Client: What is the target, and where does the binder sit?

Consultant: It is pyrrolidone-carboxylate peptidase from a Clostridiaceae bacterium. The site spans hydrophobic strand residues and neighbouring loops that mix aromatic and polar side chains. All structures and binding outcomes here come from prediction, not measurement.

Client: The target sequence is: MKILLTAFEPFGGEAKNSALEAMRACDMSGLSAEVRQLEVPTVFYESIKVVKEAMQAFRPDAVLCLGQAGGRSGLTPERVAININDAYIPDNAGWQPLNESIVADGPAAYFSSLPIKTMVASIQKAGVPASVSNTAGTFVCNHLMYGVLHILALSCNTCIGGFMHLPYLTEQATDRPNMASLSLEDQVRGLRAALSAIIDHCKTRLPTPLVFNSLEREKPS

The starting design, a three-helix minibinder and our first parent, is: GDDEERMKRIQKLQKRHERRLEKYWKEFEKEEEEIPDDNEEEREEVAKMIMEAVYDDQRRFEREFIRMFGDNEDNRFLFFALFQ

Modelled complex:
């Protein structure tokens, strides 16, 4: 069982990205999977290219991409990516696409094929707040999620993929009154629980047909 | 303080945005259960509806944010932080 785990580099002049710190600090020992970590540039299109090359080289069974979302109070697996780049600020290379398609003539949206509701339940059981997010925005995080799901939709394999946002670390919020945060320890514990949920899902599922990724929606019993 | 009050107003606006999307997703889940698996055209129409709903709500949130707080570099960065 192979998982490609990605996290975006710091952005906006900040020294840290909570997703990158949590990925680096997460102990993969005892997981029933080979986890390969990848730091991804916060750059439109280059991010997809980097992850695509890693997917081709590693051939994972699952891809989990991570990013930082300030202002959120828990770990949030993303339900959907939309075929829109609409950047409110430039990326790390100075690109600022406004209302453009990610893939010309591509589908308007992809659902995560990860077991996002089971991931939330697993994170919550580990004592970490989590919920399903209904928008990944229209910056590089949504862009990468869409790109990964589009690559998977065009392939003839059973690899699943999606995105999870992580809140600020506690030290990123100390001088920002009422800004939500989670400690690195909590974010790492939640990330490990999310990975365990993905591993368990992959061990118990049958191969699915290559269709719109919404067919892998998690449902109770 | 003014910073605390500002953050409370931002949080209220964010919750309104989240509630609108949650209501949409509850309705979408009901409707999607009725779509045949072998109808690619209908699935793509649903995907377009999803994209429009998510993007339109984000643009509405952005407009409401700018109206309340103004359009400057600090506020754009704060708004971006909410949607990284």
């Amino acid at each position: 069982m192979k998982i490609l785990l990605t996290a975006f580099e710091p952005f906006g002049g900040e020294a840290k990205n909570s997703a990158l710190e949590a990925m680096r600090a997460c102990d993969m020992s005892g997981l029933s999977a080979e986890v390969r970590q990848l730091e991804v540039p916060t750059v439109f299109y280059e991010s997809i290219k980097v992850v695509k090359e890693a997917m081709q080289a590693f051939r994972p069974d699952a891809v989990l991409c991570l990013g930082q979302a300030g202002g959120r109070s828990g770990l949030t697996p993303e339900r959907v990516a939309i075929n829109i780049n609409d950047a409110y600020i430039p990326d790390n290379a100075g690109w600022q696409p406004l209302n453009e398609s990610i893939v010309a003539d591509g589908p308007a949206a992809y659902f995560s094929s990860l077991p996002i509701k089971t991931m939330v339940a697993s994170i919550q059981k580990a004592g970490v707040p989590a919920s399903v997010s209904n928008t990944a925005g229209t910056f590089v995080c949504n862009h990468l999620m869409y790109g990964v799901l589009h690559i998977l939709a065009l392939s003839c394999n059973t690899c699943i993929g999606g995105f999870m946002h992580l809140p600020y670390l506690t030290e990123q919020a100390t001088d920002r009154p009422n800004m939500a945060s989670l400690s690195l320890e909590d974010q790492v514990r939640g990330l490990r629980a999310a990975l365990s949920a993905i591993i368990d899902h992959c061990k118990t599922r049958l191969p699915t047909p290559l269709v719109f990724n919404s067919l892998e929606r998690e449902k109770p019993s | 303080g003014d910073d605390e009050e500002r953050m409370k107003r931002i949080q209220k606006l964010q919750k309104r945005h989240e509630r609108r999307l949650e209501k949409y997703w509850k309705e979408f889940e009901k409707e999607e259960e009725e779509i045949p698996d072998d109808n690619e055209e209908e699935r793509e129409e649903v995907a377009k509806m999803i994209m429009e709903a998510v993007y339109d709500d984000q643009r509405r949130f952005e407009r409401e944010f700018i109206r309340m707080f103004g359009d400057n570099e600090d506020n754009r960065f704060l708004f971006f932080a909410l949607f990284q």

What does the binder swap E44I do? E44, in helix 2, hydrogen bonds to the backbone of target A108.

Consultant: The predicted effect is strongly negative, and the variant has no reliable pose. Isoleucine's side chain cannot make that hydrogen bond, but without a pose the cause remains unclear.

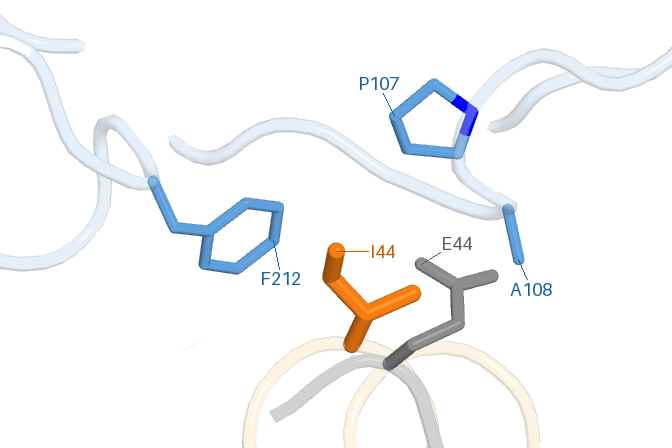
E44I overlaid on the parent's pose near target P107, A108 and F212, with the old side chain gray, the new one orange and target residues blue. In every panel, a dashed line is a polar contact in that particular model; some don't hold up in repeat predictions, and the text doesn't count them.

Client: What about L21F/E32D/K48Y/Q84N? L21 rests on target N134 and T135, E32 grazes S214, and K48 lies against A108. The terminal Q84 touches target A69 and bonds through its backbone to H165.

Consultant: This is a much poorer predicted binder. F21 loses target T135, D32 has no lasting contact, Y48 stays on A108, and N84 gains a bond to the Q68 backbone. Binder E44 also loses its hydrogen bond. No single swap can be blamed.

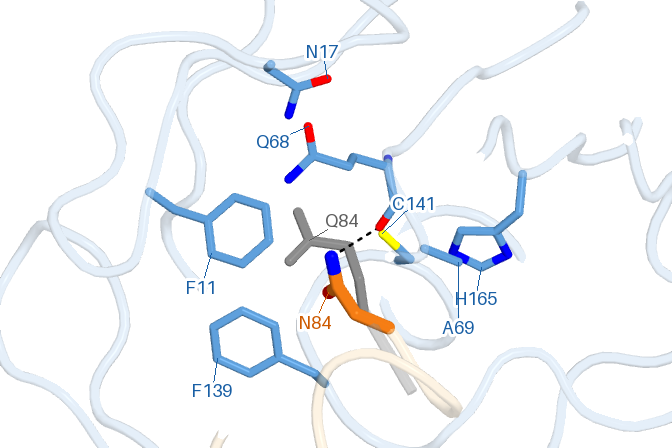
Q84N with target Q68, A69 and H165.

Client: And M51W/Y55M, in helix 2? M51 lies on target I82, I84 and A108. Y55 covers target I84, D86, N99 and T138, hydrogen bonding to D86.

Consultant: The modelled interface deteriorates. W51 keeps the old contacts and adds a backbone bond with target N83, but M55 reaches only I82 and I84. The gain at 51 may not repay the polar contacts lost at 55.

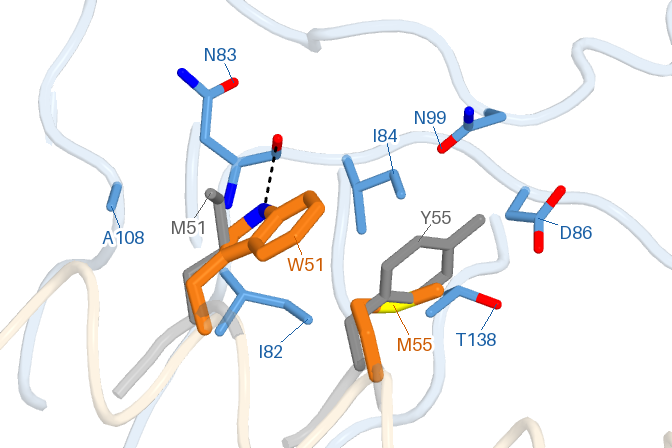
M51W and Y55M with target I82, N83, I84 and D86.

Client: How does Y55A/R76I fare? Y55 has that broad footprint, while R76, in helix 3, only brushes target Y88 and I89.

Consultant: It is predicted to weaken binding sharply. I76 settles on target Y88, but A55 hardly reaches I82 and I84, and binder Q58 loses target T138. A methyl group probably leaves this patch poorly covered.

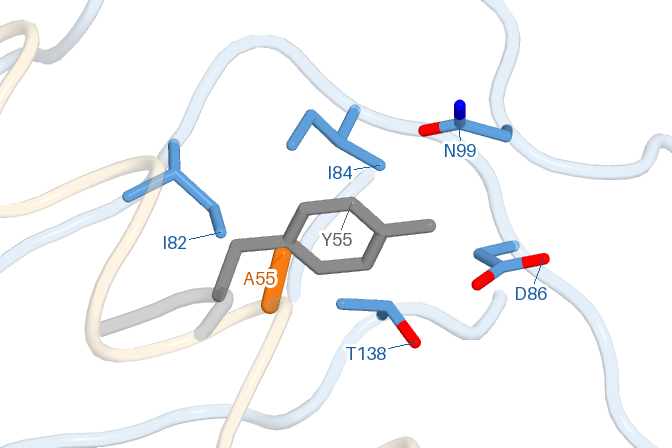
Y55A with target I82, I84, D86 and T138.

Client: What of E4Y/F28E/Y55I/E62W? Besides Y55, this changes E4, which grazes target N178, and F28, which lies on F111. E62 bonds to target Y88 but sits near the like-charged D86.

Consultant: The predicted effect is negative. Y4 still grazes target N178, E28 leaves F111, I55 holds only I84, and W62 rests on Y88. Lost hydrophobic coverage may outweigh any relief from charge repulsion.

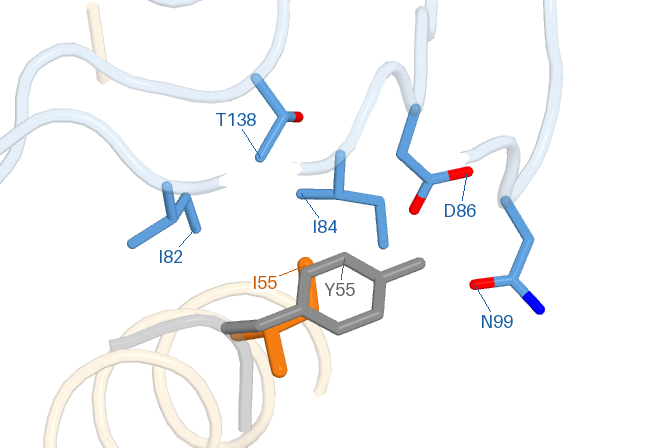
Y55I with target I84, D86, N99 and T138.

Client: Consider E44Q/Y55G/E62V/L82Y. E44, Y55 and E62 bond to target A108, D86 and Y88 respectively, and L82 skims G70 and G71.

Consultant: The modelled interface deteriorates badly, leaving no trustworthy pose. Glycine removes the side chain at 55 and tends to destabilize helices, so it is a plausible culprit among the four.

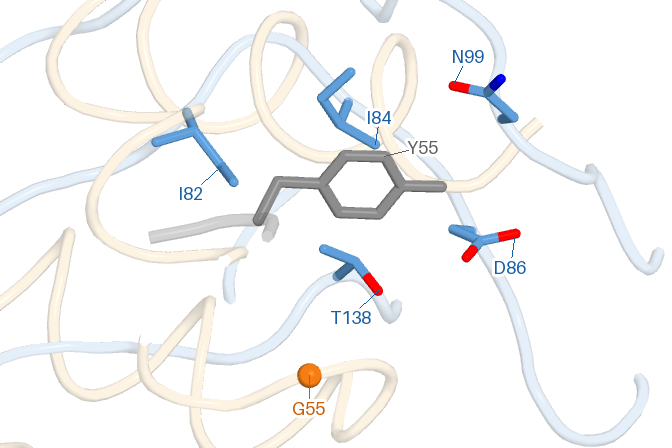
Y55G overlaid on the parent's pose, with target I84, D86 and T138.

Client: What happens with F83T? This helix 3 phenylalanine presses against target G137.

Consultant: It is predicted to strengthen binding and becomes the parent. T83 barely meets target G137, while binder V54 is not changed, binder F80 gains Y88 and binder E22 bonds to N134. Binder E29 loses its salt bridge to target R79. A smaller residue may let helix 3 seat more comfortably against the loop.

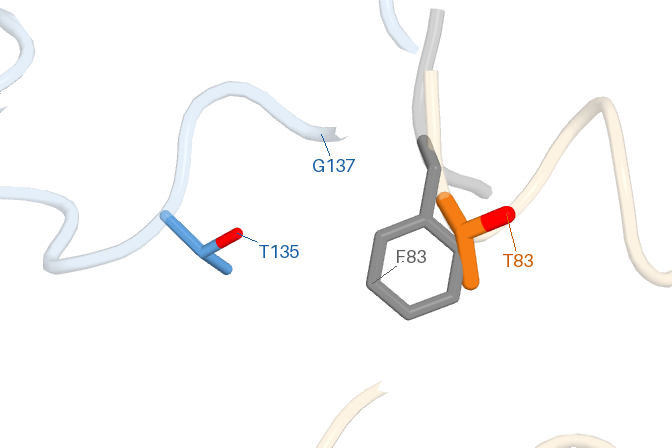
F83T with target T135 and G137.

Client: And D37E/F80V? D37 is in a loop with no persistent target contact. F80 sits among target F11, Y88, I89 and F139.

Consultant: This is a better predicted binder, so both swaps carry forward. E37 stays clear of the target, and V80 keeps all but F11. In helix 1, binder Q14 gains target G71 and a bond to the G70 backbone. A compact hydrophobe may suit this aromatic cluster, though neither swap is tested alone.

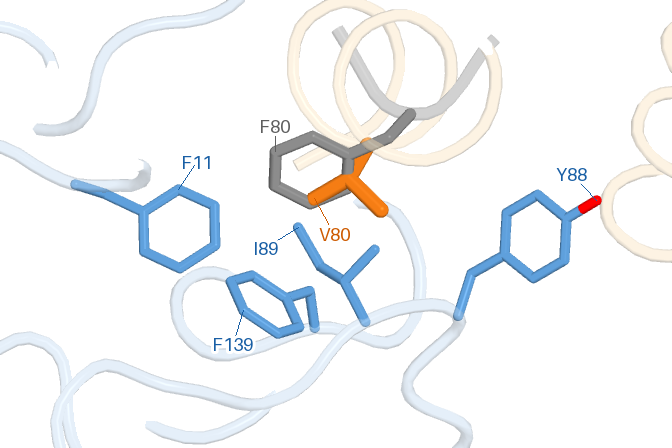
F80V with target F11, Y88, I89 and F139.

Client: How about E4D/M51V/Y55T/L82G? E4 now touches target P177 and bonds to N178, and L82 rests on G70. M51 and Y55 cover the patch around target I84.

Consultant: The predicted effect is heavily negative, with no dependable pose. All four side chains shrink, and valine, threonine and glycine are weak helix formers. Both packing and helix stability may suffer.

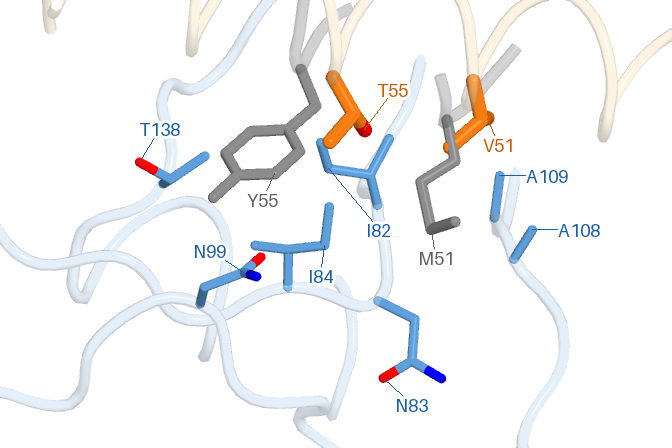
M51V and Y55T with target I82, I84, A108 and T138.

Client: What does K15L/E22K/Q58Y/F79H give? K15 has no stable contact, E22 grazes target N134, Q58 skims T135, G137 and T138, and F79 lies on Y88.

Consultant: Binding is predicted to weaken. L15, K22 and H79 behave much like their predecessors, and Y58 gains a hydrogen bond to target T138. However, binder Q14, F28 and F77 lose target G71, F111 and F11 respectively. The local gain may disturb the fit elsewhere.

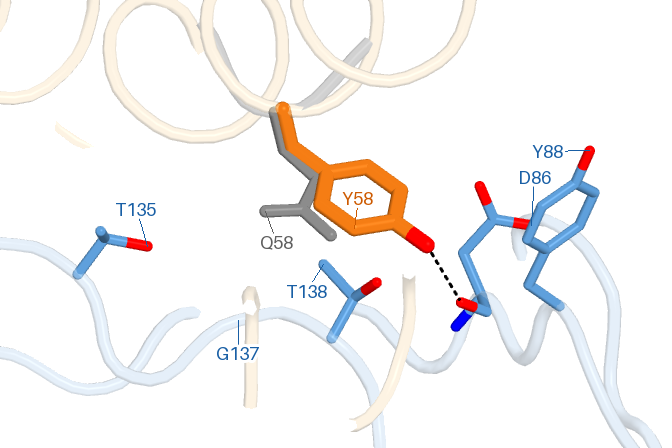
Q58Y with target T135, G137 and T138.

Client: What about M51A alone? The methionine spans target I82, I84 and A108.

Consultant: The predicted effect is neutral, and the parent stays. A51 loses target I84 but still touches I82 and A108. A long side chain seems unnecessary here, which suggests that size at 51 does not explain the result with M51V.

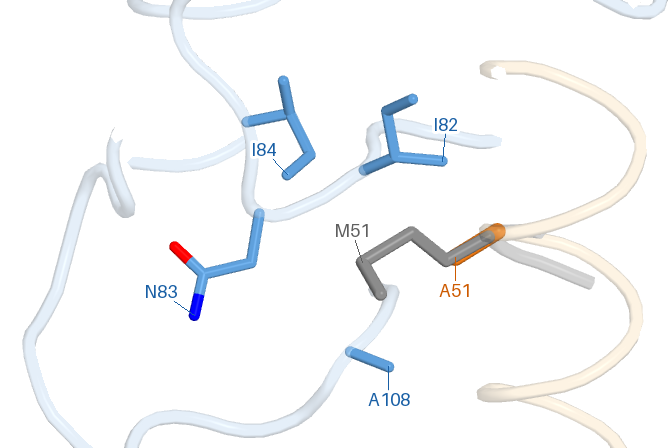
M51A with target I82, I84 and A108.

Client: And W25K/P36A? W25, in helix 1, lies across target R79, F111 and N134. P36 is a loop residue without regular target contact.

Consultant: This is a far poorer predicted binder. Neither new residue holds the target. Binder F28 shifts from target F111 toward R79 and N134, and binder E29 loses the R79 salt bridge it has in this parent. Lysine probably fits badly beside a positive arginine and a hydrophobic ring.

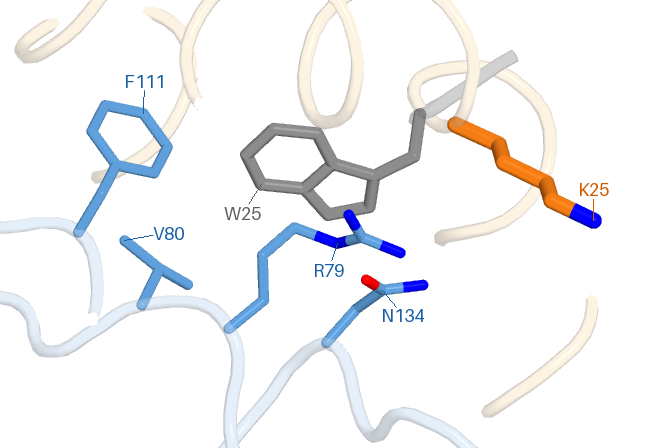
W25K with target R79, F111 and N134.

Client: How does P36N/Q84N do? P36 is off the interface. Q84 now touches target F139 and C141, with its backbone bonded to H165.

Consultant: The modelled interface is about as good as before, and neither swap is kept. N36 stays clear, while N84 retains those contacts and adds target F11 and a bond to the C141 backbone. Either amide seems acceptable, so Q84N may not have driven the earlier decline.

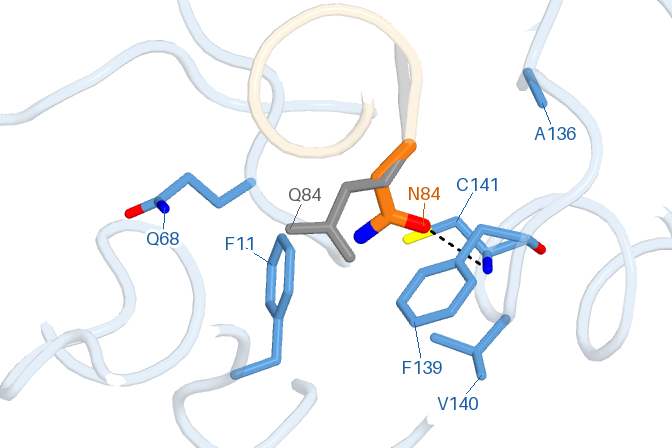
Q84N with target F11, F139 and C141.

Client: What of M7N/W25M/A47H/F77A? M7 touches target P177 and M179, W25 covers R79, F111 and N134, A47 grazes A108 and A109, and F77 lies on F11 and G12.

Consultant: The modelled interface improves, and this becomes the parent. N7 bonds to the backbone of target P177, and binder D3 and E4 engage that loop further. M25 keeps only target N134, H47 reaches F111, and A77 just brushes I89. The credit cannot be divided, but tryptophan is dispensable here, perhaps because methionine is uncharged and H47 helps cover target F111.

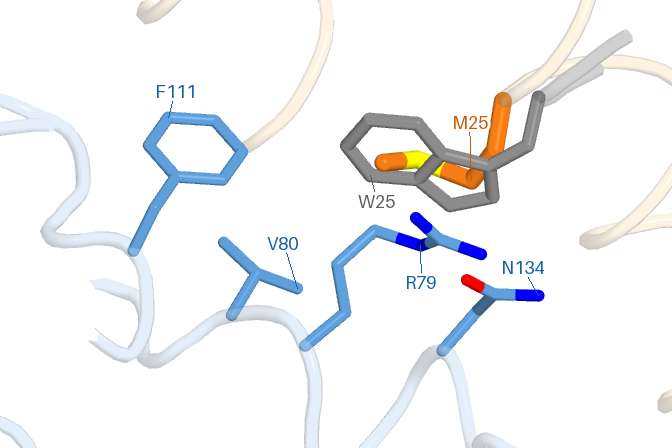
W25M with target R79, F111 and N134.

Client: Consider E4Y/K8F/E22D/E44F. E4 touches target P177 and bonds to N178, K8 rests on N178, E22 grazes N134, and E44 bonds to the A108 backbone.

Consultant: Predicted binding is essentially unchanged, so the parent stands. Y4 and F8 stay against the target loop, though without E4's hydrogen bonds, and D22 bonds to target N134. F44 makes no lasting contact. The bond at 44 thus appears expendable here, and its loss alone is a poor explanation for E44I.

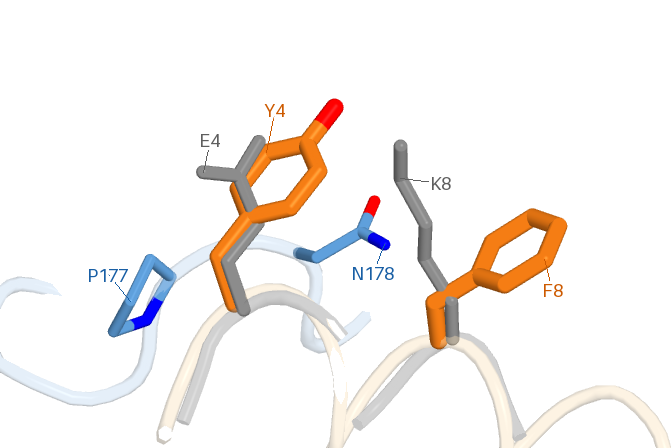
E4Y and K8F with target P177 and N178.

Client: And Y55L/A81V? Y55 still covers target I84, D86, N99 and T138. A81 makes a backbone-to-backbone bond with target G70.

Consultant: The predicted effect is roughly nil, and the parent stays. L55 holds only target I84, while V81 keeps the G70 bond and adds F11, G12, E14 and Y168. New packing at 81 may offset the loss at 55, or leucine may simply be adequate.

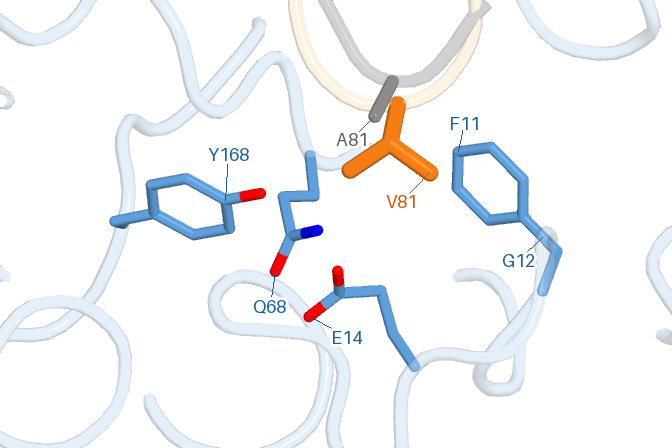
A81V with target F11, G12, E14 and Y168.

Client: What does E18M do? This helix 1 glutamate lightly touches target R72.

Consultant: It is neither a better nor a poorer predicted binder, and is not kept. M18 reaches target S133 and T135, while binder E29 loses its salt bridge to R79. The two changes may cancel.

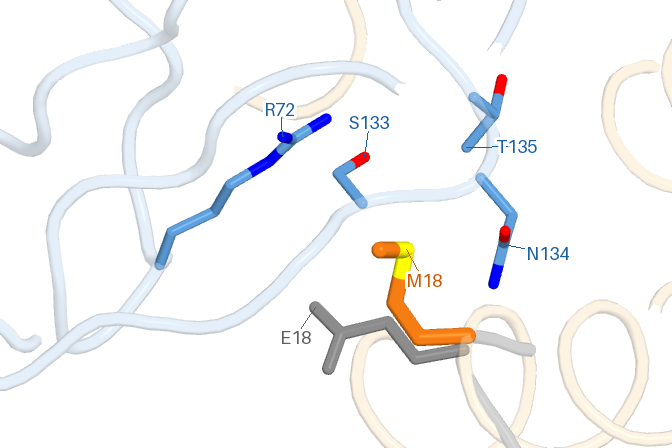
E18M with target R72, S133 and T135.

Client: Which design is best overall?

Consultant: The one carrying M7N/W25M/D37E/A47H/F77A/F80V/F83T. It is a far better predicted binder than the start, with a confidently modelled interface.

Its sequence is: GDDEERNKRIQKLQKRHERRLEKYMKEFEKEEEEIPEDNEEEREEVHKMIMEAVYDDQRRFEREFIRMFGDNEDNRALFVALTQ

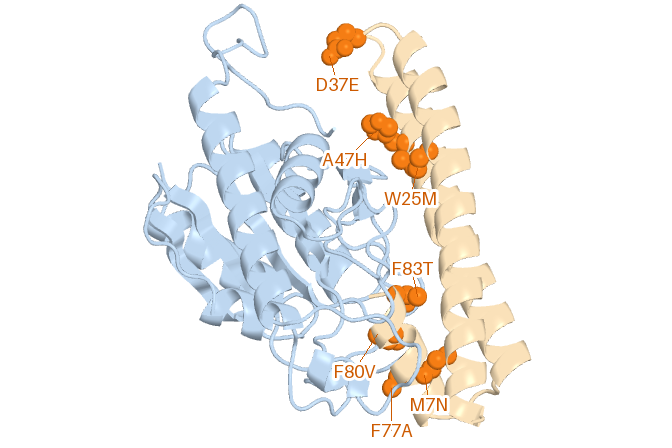
The final complex, with the target pale blue, the binder pale orange and side chains that differ from the start as orange spheres.

Client: So what does this target want from a binder?

Consultant: The predictions favor helix 2 covering target I82, I84 and A108. Tyrosine at binder 55 also reaches target D86 and T138; only leucine, paired with A81V, matches it, though no swap there is isolated. Binder 51 accepts methionine or alanine, and H47 and I50 cover target F111.

In helix 3, they favor compact residues: valine at 80 against target Y88, I89 and F139, and threonine at 83 beside G137. Backbone bonds from binder 81, 83 and 84 secure this end, with either amide acceptable at 84. In helix 1, polar N7, Q11 and Q14 suit the backbone of the target loops around P177 and G70, and an uncharged hydrophobe suits 25.

They disfavor isoleucine at 44 and combinations with lysine at 25 or a small residue at 55. Extra local contacts alone do not ensure stronger predicted binding.